# Designing a minibinder against a GIN domain protein

The target is the putative auto-transporter adhesin head GIN domain-containing protein.

Target sequence: MARKEYDFSGFTEVEARNALKVEIRRADTYSIAVEADEEVLNDIKLTVAAGRLTARLEARWGHLGLLFKGSPTPKVLIAMPSLQAVEFAAASRGEITGFAGGGLFKVELAGASKLSGDVACGTLEIMAGAASHVELTGKADSAAVELSGASNANLEKMSLGDAKVKLGGASTATLNLTGKLDADVTGASSLRWLGTPEMGNIKITGASSFSRK

Starting binder: MKLKILSVKKIPEEEAEPETPFGFVFQYIFELDNGQKVWVFRKIDEPLTPDNFGLAFEDENGKLKSEEENEDYSEEDIKEIKKLIKEWIKEN

In silico complex, binder last:
């Protein structure tokens, strides 16, 4: 196991793809490191462009030995002052902690990716597909949640104002809100809710369900 | 060695391992007529093709072993198993 540190700054967005574990915490200064087996460390590429840090594993057949000897999954450790967006793809997963800056927070997950943690923001936007999973605690003034494939969003422990929800495929969402709820739930999807929402436009079609938790 | 495919199970994306170690995705489980289960996988950024796949051998305890770790098959036997699986992939 080895560690590589990066002298990057000036980004507010984090993208990860190809089987990476990412830990993102709020701090006053930037700190970026990768922890991985020496045989794969140089195949984990980090770049910063247009305010976004991108971390990607370049998978090689030569990495098979690491798989079969049970080497730990590579991990990217990020500390940053402000987080505006995360994008995880291709079986990447992450945890965020301590962000409470307000404003827009955007989450985009695909390819069996996962995001967990806590955040306080003004507007929360979640797009998750291809069997991805979101579990967040904290609060947002409003949320827009779009799920497809067999994706799941658990926001039960997140205090929301208004919410707009679009579920398709076999997706599941659980929300906790006090403002207006608009929902379009299709396919074999399930929307469950807590709190005291004012029901707006509710459209439930297919083999879908809509109920208080 | 003359082996035949008894069955093939496709691993659904929603049941895929949440942690994809080092960017490999298991996609099929083949069962051969000698009882051997062979797991077929791809690199996460590339499609599974007849010319681009990996395989792992399941032992009696369910542990997956690489081609190099496998002591039950000769190098020629492994080439024959790869050819059998390659032809299946071409047709499916």
């Amino acid at each position: 196991m080895a560690r590589k540190e990066y002298d990057f700054s000036g980004f507010t967005e984090v993208e990860a793809r190809n089987a990476l574990k990412v830990e993102i915490r709020r701090a006053d200064t930037y700190s970026i490191a990768v922890e991985a087996d020496e045989e794969v460390l140089n195949d984990i590429k980090l770049t910063v462009a247009a305010g976004r840090l991108t971390a990607r594993l370049e998978a090689r057949w030569g990495h098979l030995g690491l798989l079969f000897k049970g080497s730990p999954t590579p991990k990217v450790l990020i500390a940053m002052p402000s987080l505006q967006a995360v994008e995880f793809a291709a079986a990447s997963r992450g945890e965020i902690t301590g962000f409470a800056g307000g404003g827009l927070f955007k989450v985009e997950l695909a390819g069996a990716s996962k995001l967990s943690g806590d955040v306080a923001c003004g507007t929360l936007e979640i797009m998750a597909g291809a069997a991805s999973h979101v579990e967040l605690t904290g609060k947002a003034d409003s949320a827009a949640v779009e799920l497809s494939g067999a994706s799941n969003a658990n926001l039960e422990k997140m205090s929301l104002g208004d919410a707009k929800v679009k579920l398709g495929g076999a997706s599941t969402a659980t929300l906790n809100l006090t403002g207006k709820l608009d929902a379009d739930v299709t396919g074999a999807s399930s929307l469950r809710w807590l709190g005291t929402p004012e029901m707006g436009n509710i459209k439930i079609t297919g083999a879908s369900s809509f109920s208080r938790k | 060695m003359k082996l035949k495919i008894l069955s093939v199970k496709k691993i659904p994306e929603e049941e895929a391992e949440p942690e994809t170690p080092f960017g490999f995705v298991f996609q099929y489980i083949f069962e051969l007529d000698n009882g051997q289960k062979v797991w077929v996988f791809r690199k996460i950024d590339e499609p599974l093709t007849p010319d681009n796949f990996g395989l792992a051998f399941e032992d009696e305890n369910g542990k997956l072993k690489s081609e190099e770790e496998n002591e039950d098959y000769s190098e020629e036997d492994i080439k024959e198993i790869k050819k059998l699986i390659k032809e299946w992939i071409k047709e499916n």

All structures and binding outcomes here are computed predictions, not measurements.

1. What does asparagine in place of Phe22 do? This binder loop residue rests against the target's Val40, Leu66, Leu67, Ser71 and Pro74. The variant scores below the starting design, which remains the reference, the best design so far. It cannot be placed reliably on the target, probably because a polar amide suits this mostly hydrophobic patch poorly.

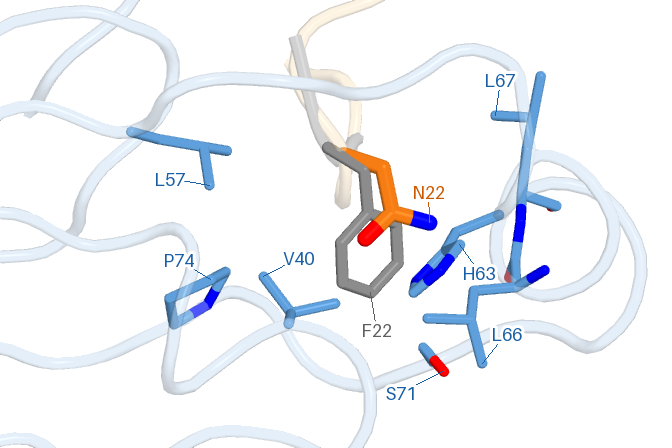
Asparagine (orange) in place of binder Phe22 (gray), with target residues including Val40, Leu66, Leu67 and Pro74 in blue. Only one of the repeated predictions is pictured each time, with dashes for its possible hydrogen bonds; the text follows the consensus of the predictions, so the two can differ.

2. How about valine in place of the binder's Phe22, facing the same patch? This replacement is predicted to diminish binding, and the position of the binder is again uncertain. Hydrophobicity alone seems insufficient: valine is short and may not reach across the patch.

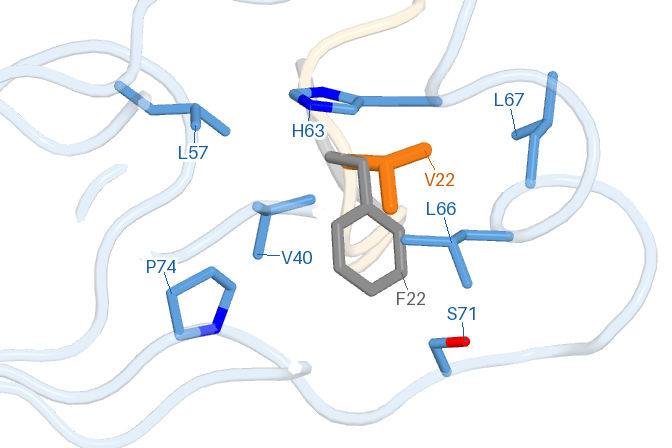
Valine in place of binder Phe22, with target Val40, Leu66, Leu67 and Pro74.

3. What if the binder takes asparagine in place of Glu14, leucine in place of Thr20 and serine in place of Phe22? Phe22 covers its patch, while Glu14 grazes target Ala131 and Ala150, and Thr20 target Ala19 and Ala91. The variant underperforms in silico, with no dependable binding geometry. Losing nonpolar surface at position 22 is a plausible cause, though the other replacements may contribute.

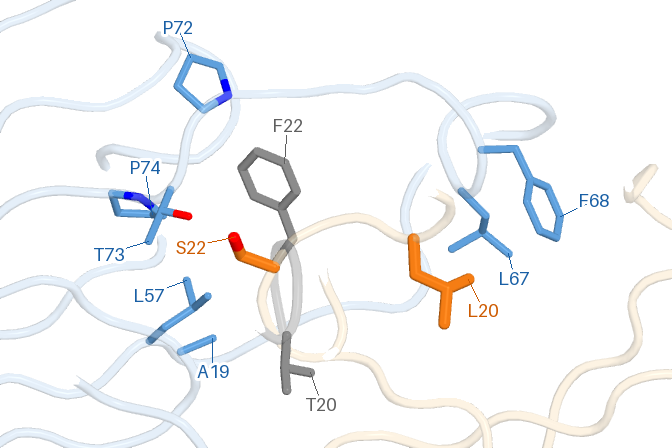
Serine in place of binder Phe22 and leucine in place of Thr20, with target Ala19, Leu67 and Pro74.

4. How does the binder fare with leucine in place of both Phe22 and Phe24? Phe22 occupies the same patch, and Phe24, on a strand, meets target Trp61, His63, Leu64 and Leu67. The variant scores far above the reference and takes its place. Leu22 gives up target Ser71 and gains His63, while Leu24 keeps all its partners except Leu67. At target Phe68, the binder's Leu64 takes over from its Ser66. Leucine may fit against the target helix more easily than a rigid ring, but neither replacement can be credited alone.

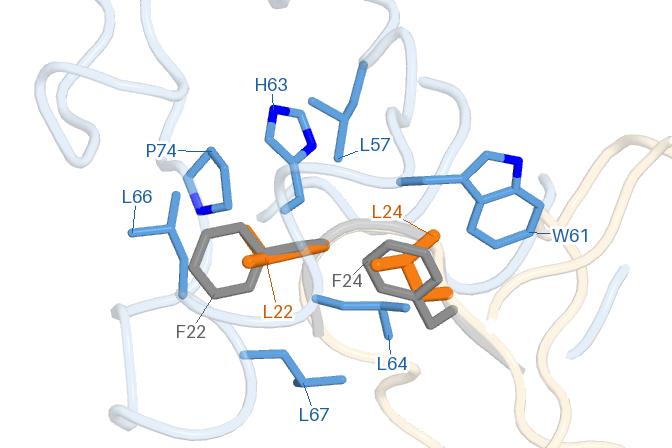
Leucine in place of binder Phe22 and Phe24, with target Trp61, His63, Leu64, Leu66 and Leu67.

5. What follows from valine in place of Gly54 and alanine in place of Glu69? The binder's Gly54, on a strand, brushes target Trp61 and Leu64, and its loop residue Glu69 brushes target Gly65 and Lys69. This variant is expected to be a much weaker binder. Val54 presses on Trp61, but binder Asn52 loses its hydrogen bond to that tryptophan. Ala69 finds no lasting partner, and binder Glu19 loses its salt bridge to target Arg93. The added bulk may nudge Trp61 out of a favorable fit.

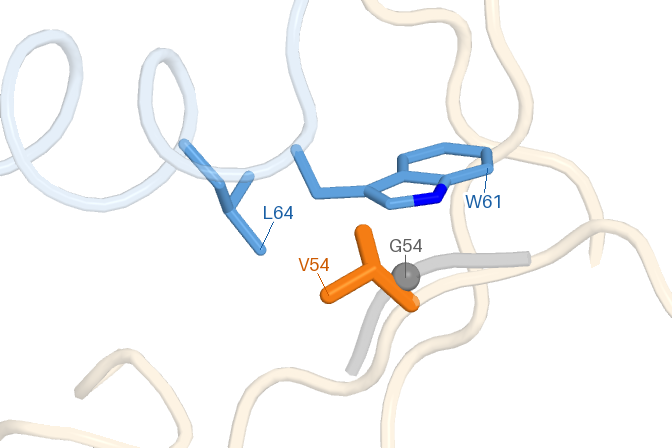
Valine in place of binder Gly54, with target Trp61 and Leu64.

6. What about leucine in place of Pro18 with phenylalanine in place of Gly54? Both binder residues make only glancing contact, Pro18 with target Ala91 and Ala112, and Gly54 with Trp61 and Leu64. The pair is predicted to be very harmful, and no convincing complex emerges. Crowding at position 54 would fit both this variant and the previous one.

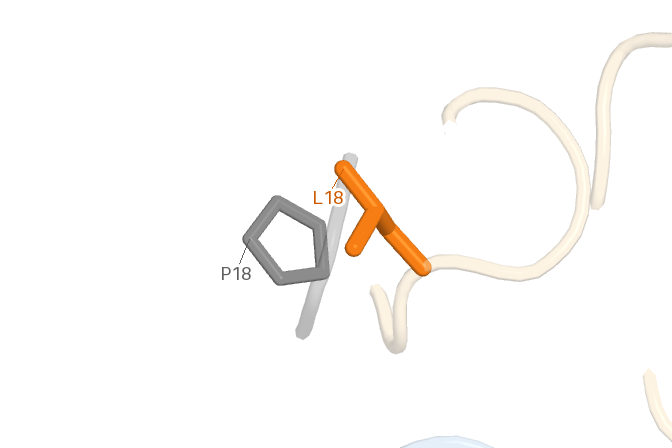
Leucine in place of binder Pro18, overlaid on the earlier design's pose, with no target residue near enough to draw.

7. How do leucine in place of Gly23, leucine in place of Ala56 and phenylalanine in place of Glu69 affect the binder? Ala56 sits against target Phe68, Gly23 skims target Ala19, Leu57 and Ala59, and Glu69 skims Gly65 and Lys69. The variant falls far below the reference and has no trustworthy placement. All three side chains grow, so crowding is plausible, but its source is unclear.

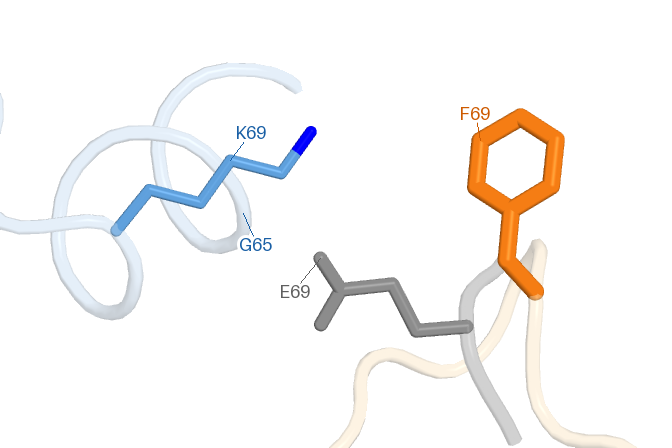
Phenylalanine in place of binder Glu69, overlaid on the earlier design's pose, with target Gly65 and Lys69.

8. What comes of isoleucine in place of Glu17, a binder helix residue with no persistent target contact? The replacement is predicted to boost binding, and this variant becomes the reference. Ile17 settles against target Ala112. That new hydrophobic contact apparently outweighs the loss of the salt bridge between binder Glu19 and target Arg93.

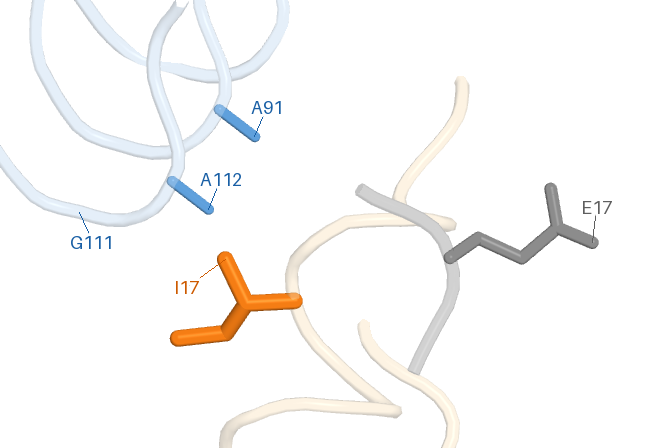
Isoleucine in place of binder Glu17, with the old binder overlaid on the new pose beside target Ala91, Gly111 and Ala112.

9. What happens with methionine in place of Pro21, isoleucine in place of Lys43 and glutamate in place of Asp45? The binder's Pro21 touches target Leu67, and its Lys43 lies along Ala59, Arg60 and Trp61. Its Asp45 forms a hydrogen bond with target Asn18 and a salt bridge with Arg56. Predicted binding diminishes sharply, and the new contacts cannot be read with confidence. Isoleucine may lack lysine's reach, and the longer glutamate may misalign the polar pairings.

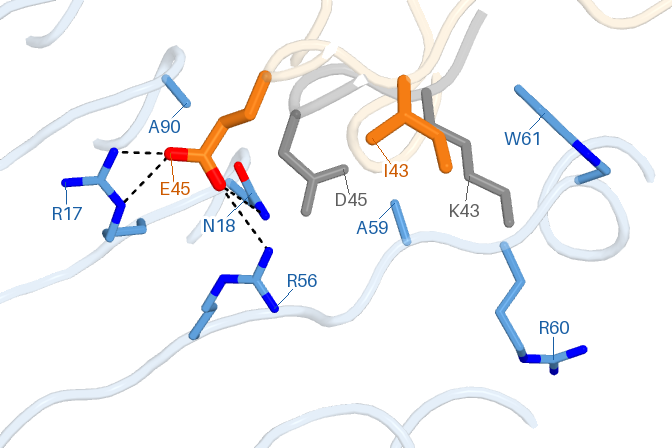
Glutamate in place of binder Asp45 and isoleucine in place of Lys43, with target Asn18, Arg56, Ala59, Arg60 and Trp61.

10. Where do tyrosine in place of Leu22, alanine in place of Phe41 and aspartate in place of Glu69 leave the binder? Leu22 covers the patch around target Leu66, the strand residue Phe41 meets target Trp61, Leu64 and Phe68, and Glu69 now forms a salt bridge with target Lys69. The variant scores below the reference. Tyr22 keeps leucine's contacts and adds hydrogen bonds to the backbone of target Ser71 and Pro72. Ala41 retains only Trp61, with binder Phe26 picking up the other two partners, and Asp69 loses the salt bridge. These losses may outweigh the gains, or the ring at 22 may itself be costly.

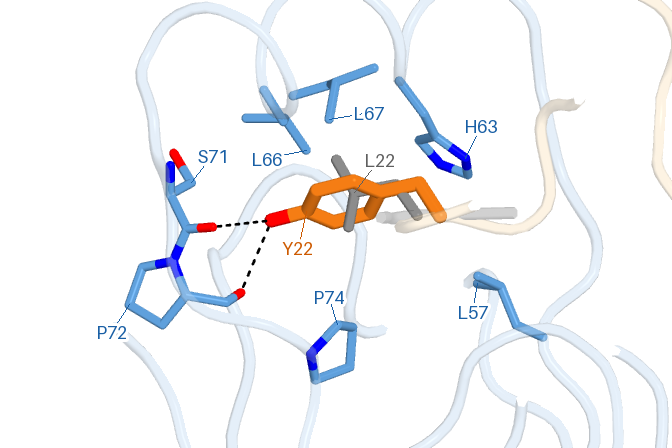
Tyrosine in place of binder Leu22, with target Leu66, Leu67, Ser71 and Pro72.

11. What is the effect of aspartate in place of Phe41 and leucine in place of Ile44? The binder's Phe41 faces target Trp61, Leu64 and Phe68, while its loop residue Ile44 touches Asn18 and Ala90. A far weaker binder is expected, with no clear seat on the target. Burying a charge among hydrophobic side chains is a likely penalty, although Leu44 may share the blame.

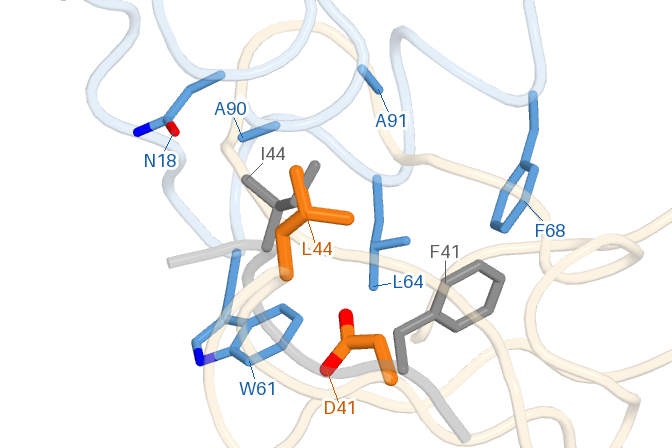
Leucine in place of binder Ile44 and aspartate in place of Phe41, overlaid on the earlier design's pose, with target Asn18, Trp61, Leu64, Phe68 and Ala90.

12. What of leucine in place of Phe41, glycine in place of Ala56 and valine in place of Ile85? The binder's Phe41 and Ala56 share target Phe68, Phe41 also meets Trp61 and Leu64, and Ile85, in a helix, has no regular target partner. This variant outperforms the reference in silico and succeeds it. Leu41 keeps Trp61 and Leu64, Gly56 only grazes Phe68, and Val85 stays out of the interface. Binder Phe26 now reaches target Leu67 and Phe68, and binder Leu24 gains Leu67. The smaller side chains may together let the target helix settle against the binder's strands.

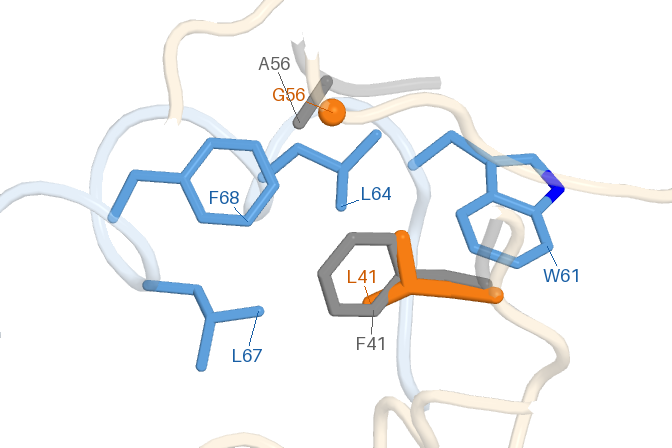
Leucine in place of binder Phe41 and glycine in place of Ala56, with target Trp61, Leu64, Leu67 and Phe68.

13. How does the binder respond to glycine in place of Lys43 and methionine in place of both Asn52 and Phe53? Lys43 runs along target Ala59, Arg60 and Trp61, hydrogen bonding to the Ala59 backbone. Asn52 hydrogen bonds to Trp61, which Phe53 scarcely reaches. The combination is predicted to be very harmful and leaves the bound arrangement unresolved. It probably strips away support around Trp61.

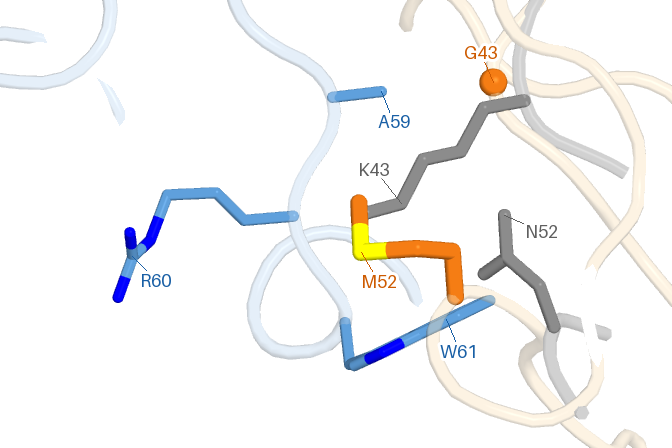
Glycine in place of binder Lys43 and methionine in place of Asn52, with target Ala59, Arg60 and Trp61.

14. What do tryptophan in place of Pro21 and valine in place of Ile44 bring? The binder's Pro21 leans on target Leu67, and its Ile44 on Asn18 and Ala90. In silico, the variant underperforms. Val44 keeps both partners, Trp21 lies against target Ala19 and Ala91 instead, and binder Glu19 gains backbone hydrogen bonds to target Thr73 and Arg93. Those gains do not explain the decline; perhaps proline's rigidity or its contact with Leu67 matters more.

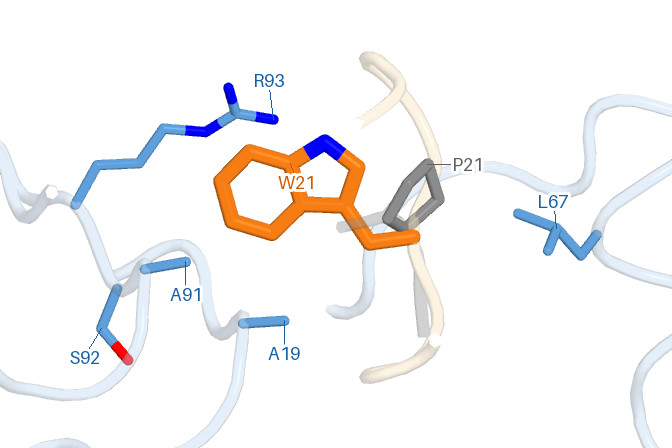
Tryptophan in place of binder Pro21, with target Ala19, Leu67, Ala91 and Arg93.

15. What if the binder's strands carry proline in place of Leu24 and leucine in place of Gly54? Leu24 contacts target Trp61, His63, Leu64 and Leu67, while Gly54 lightly meets Trp61 and Leu64. The variant scores far below the reference, without a credible docked structure. Proline lacks the backbone amide hydrogen used in strand pairing, and leucine may crowd Trp61, so either could be responsible.

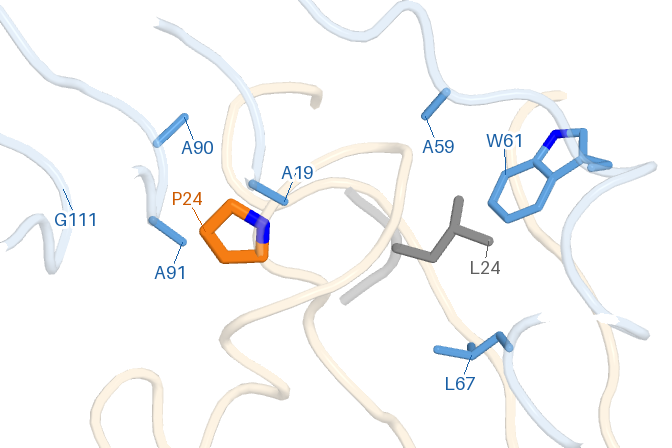
Proline in place of binder Leu24, overlaid on the earlier design's pose, with target Ala59, Trp61 and Leu67.

16. What results from phenylalanine in place of Leu22 and alanine in place of Gly56, both as in the starting binder? Leu22 touches target Val40, Leu66, Leu67 and Pro74, and Gly56 just reaches Phe68. The pair is predicted to diminish binding greatly. Phe22 adds target Ser71 and Ala56 rests on Phe68, but binder Leu24 loses target Leu67, and binder Glu69 loses its salt bridge to Lys69. The extra bulk may hold the target helix away from its other partners.

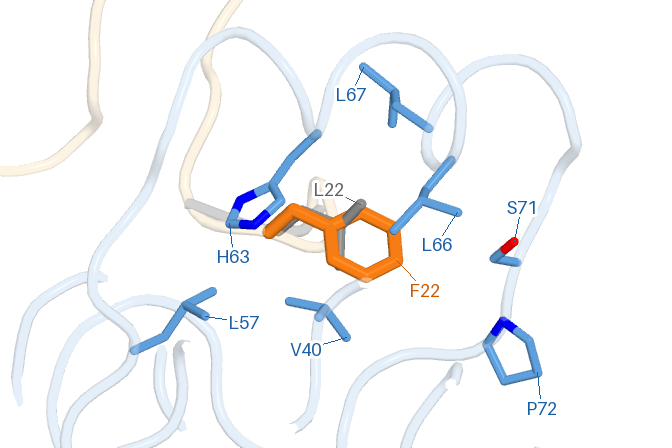
Phenylalanine in place of binder Leu22, with target Val40, Leu66, Leu67 and Ser71.

The best design overall is variant 12, which scores far above the start. It carries forward Ile17, Leu22, Leu24, Leu41, Gly56 and Val85.

Final binder: MKLKILSVKKIPEEEAIPETPLGLVFQYIFELDNGQKVWVLRKIDEPLTPDNFGLGFEDENGKLKSEEENEDYSEEDIKEIKKLVKEWIKEN

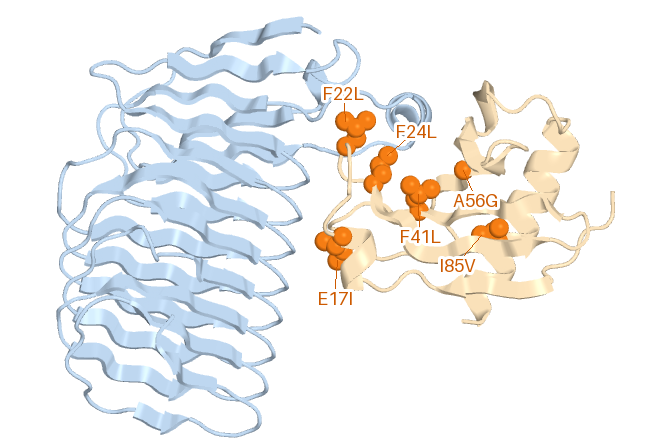
The final complex, with the target in pale blue, the binder in pale orange and side chains that differ from the start as orange spheres.

What, then, does this target want? The predictions favor a close hydrophobic fit against its helix from Trp61 to Phe68. The binder provides this with leucines at 22, 24 and 41, supported by Pro21 and Phe26, while glycines at 54 and 56 appear to leave room. Isoleucine at 17 is the only replacement predicted to help in isolation, although in the final complex it is binder Pro18 that rests on target Ala112.

Around this core, the favored design keeps binder Ile44 against target Asn18 and Ala90. It also keeps polar links from binder to target: Lys43 to the Ala59 backbone, Asp45 to Asn18 and Arg56, Asn52 to Trp61, and Glu69 to Lys69.

The predictions disfavor short side chains at binder position 22, polar or not. On the less certain evidence of combined replacements, they also disfavor a ring at 22, proline at 24, a charge at 41, the loss of Pro21 or Lys43, and added bulk at 54 or 56.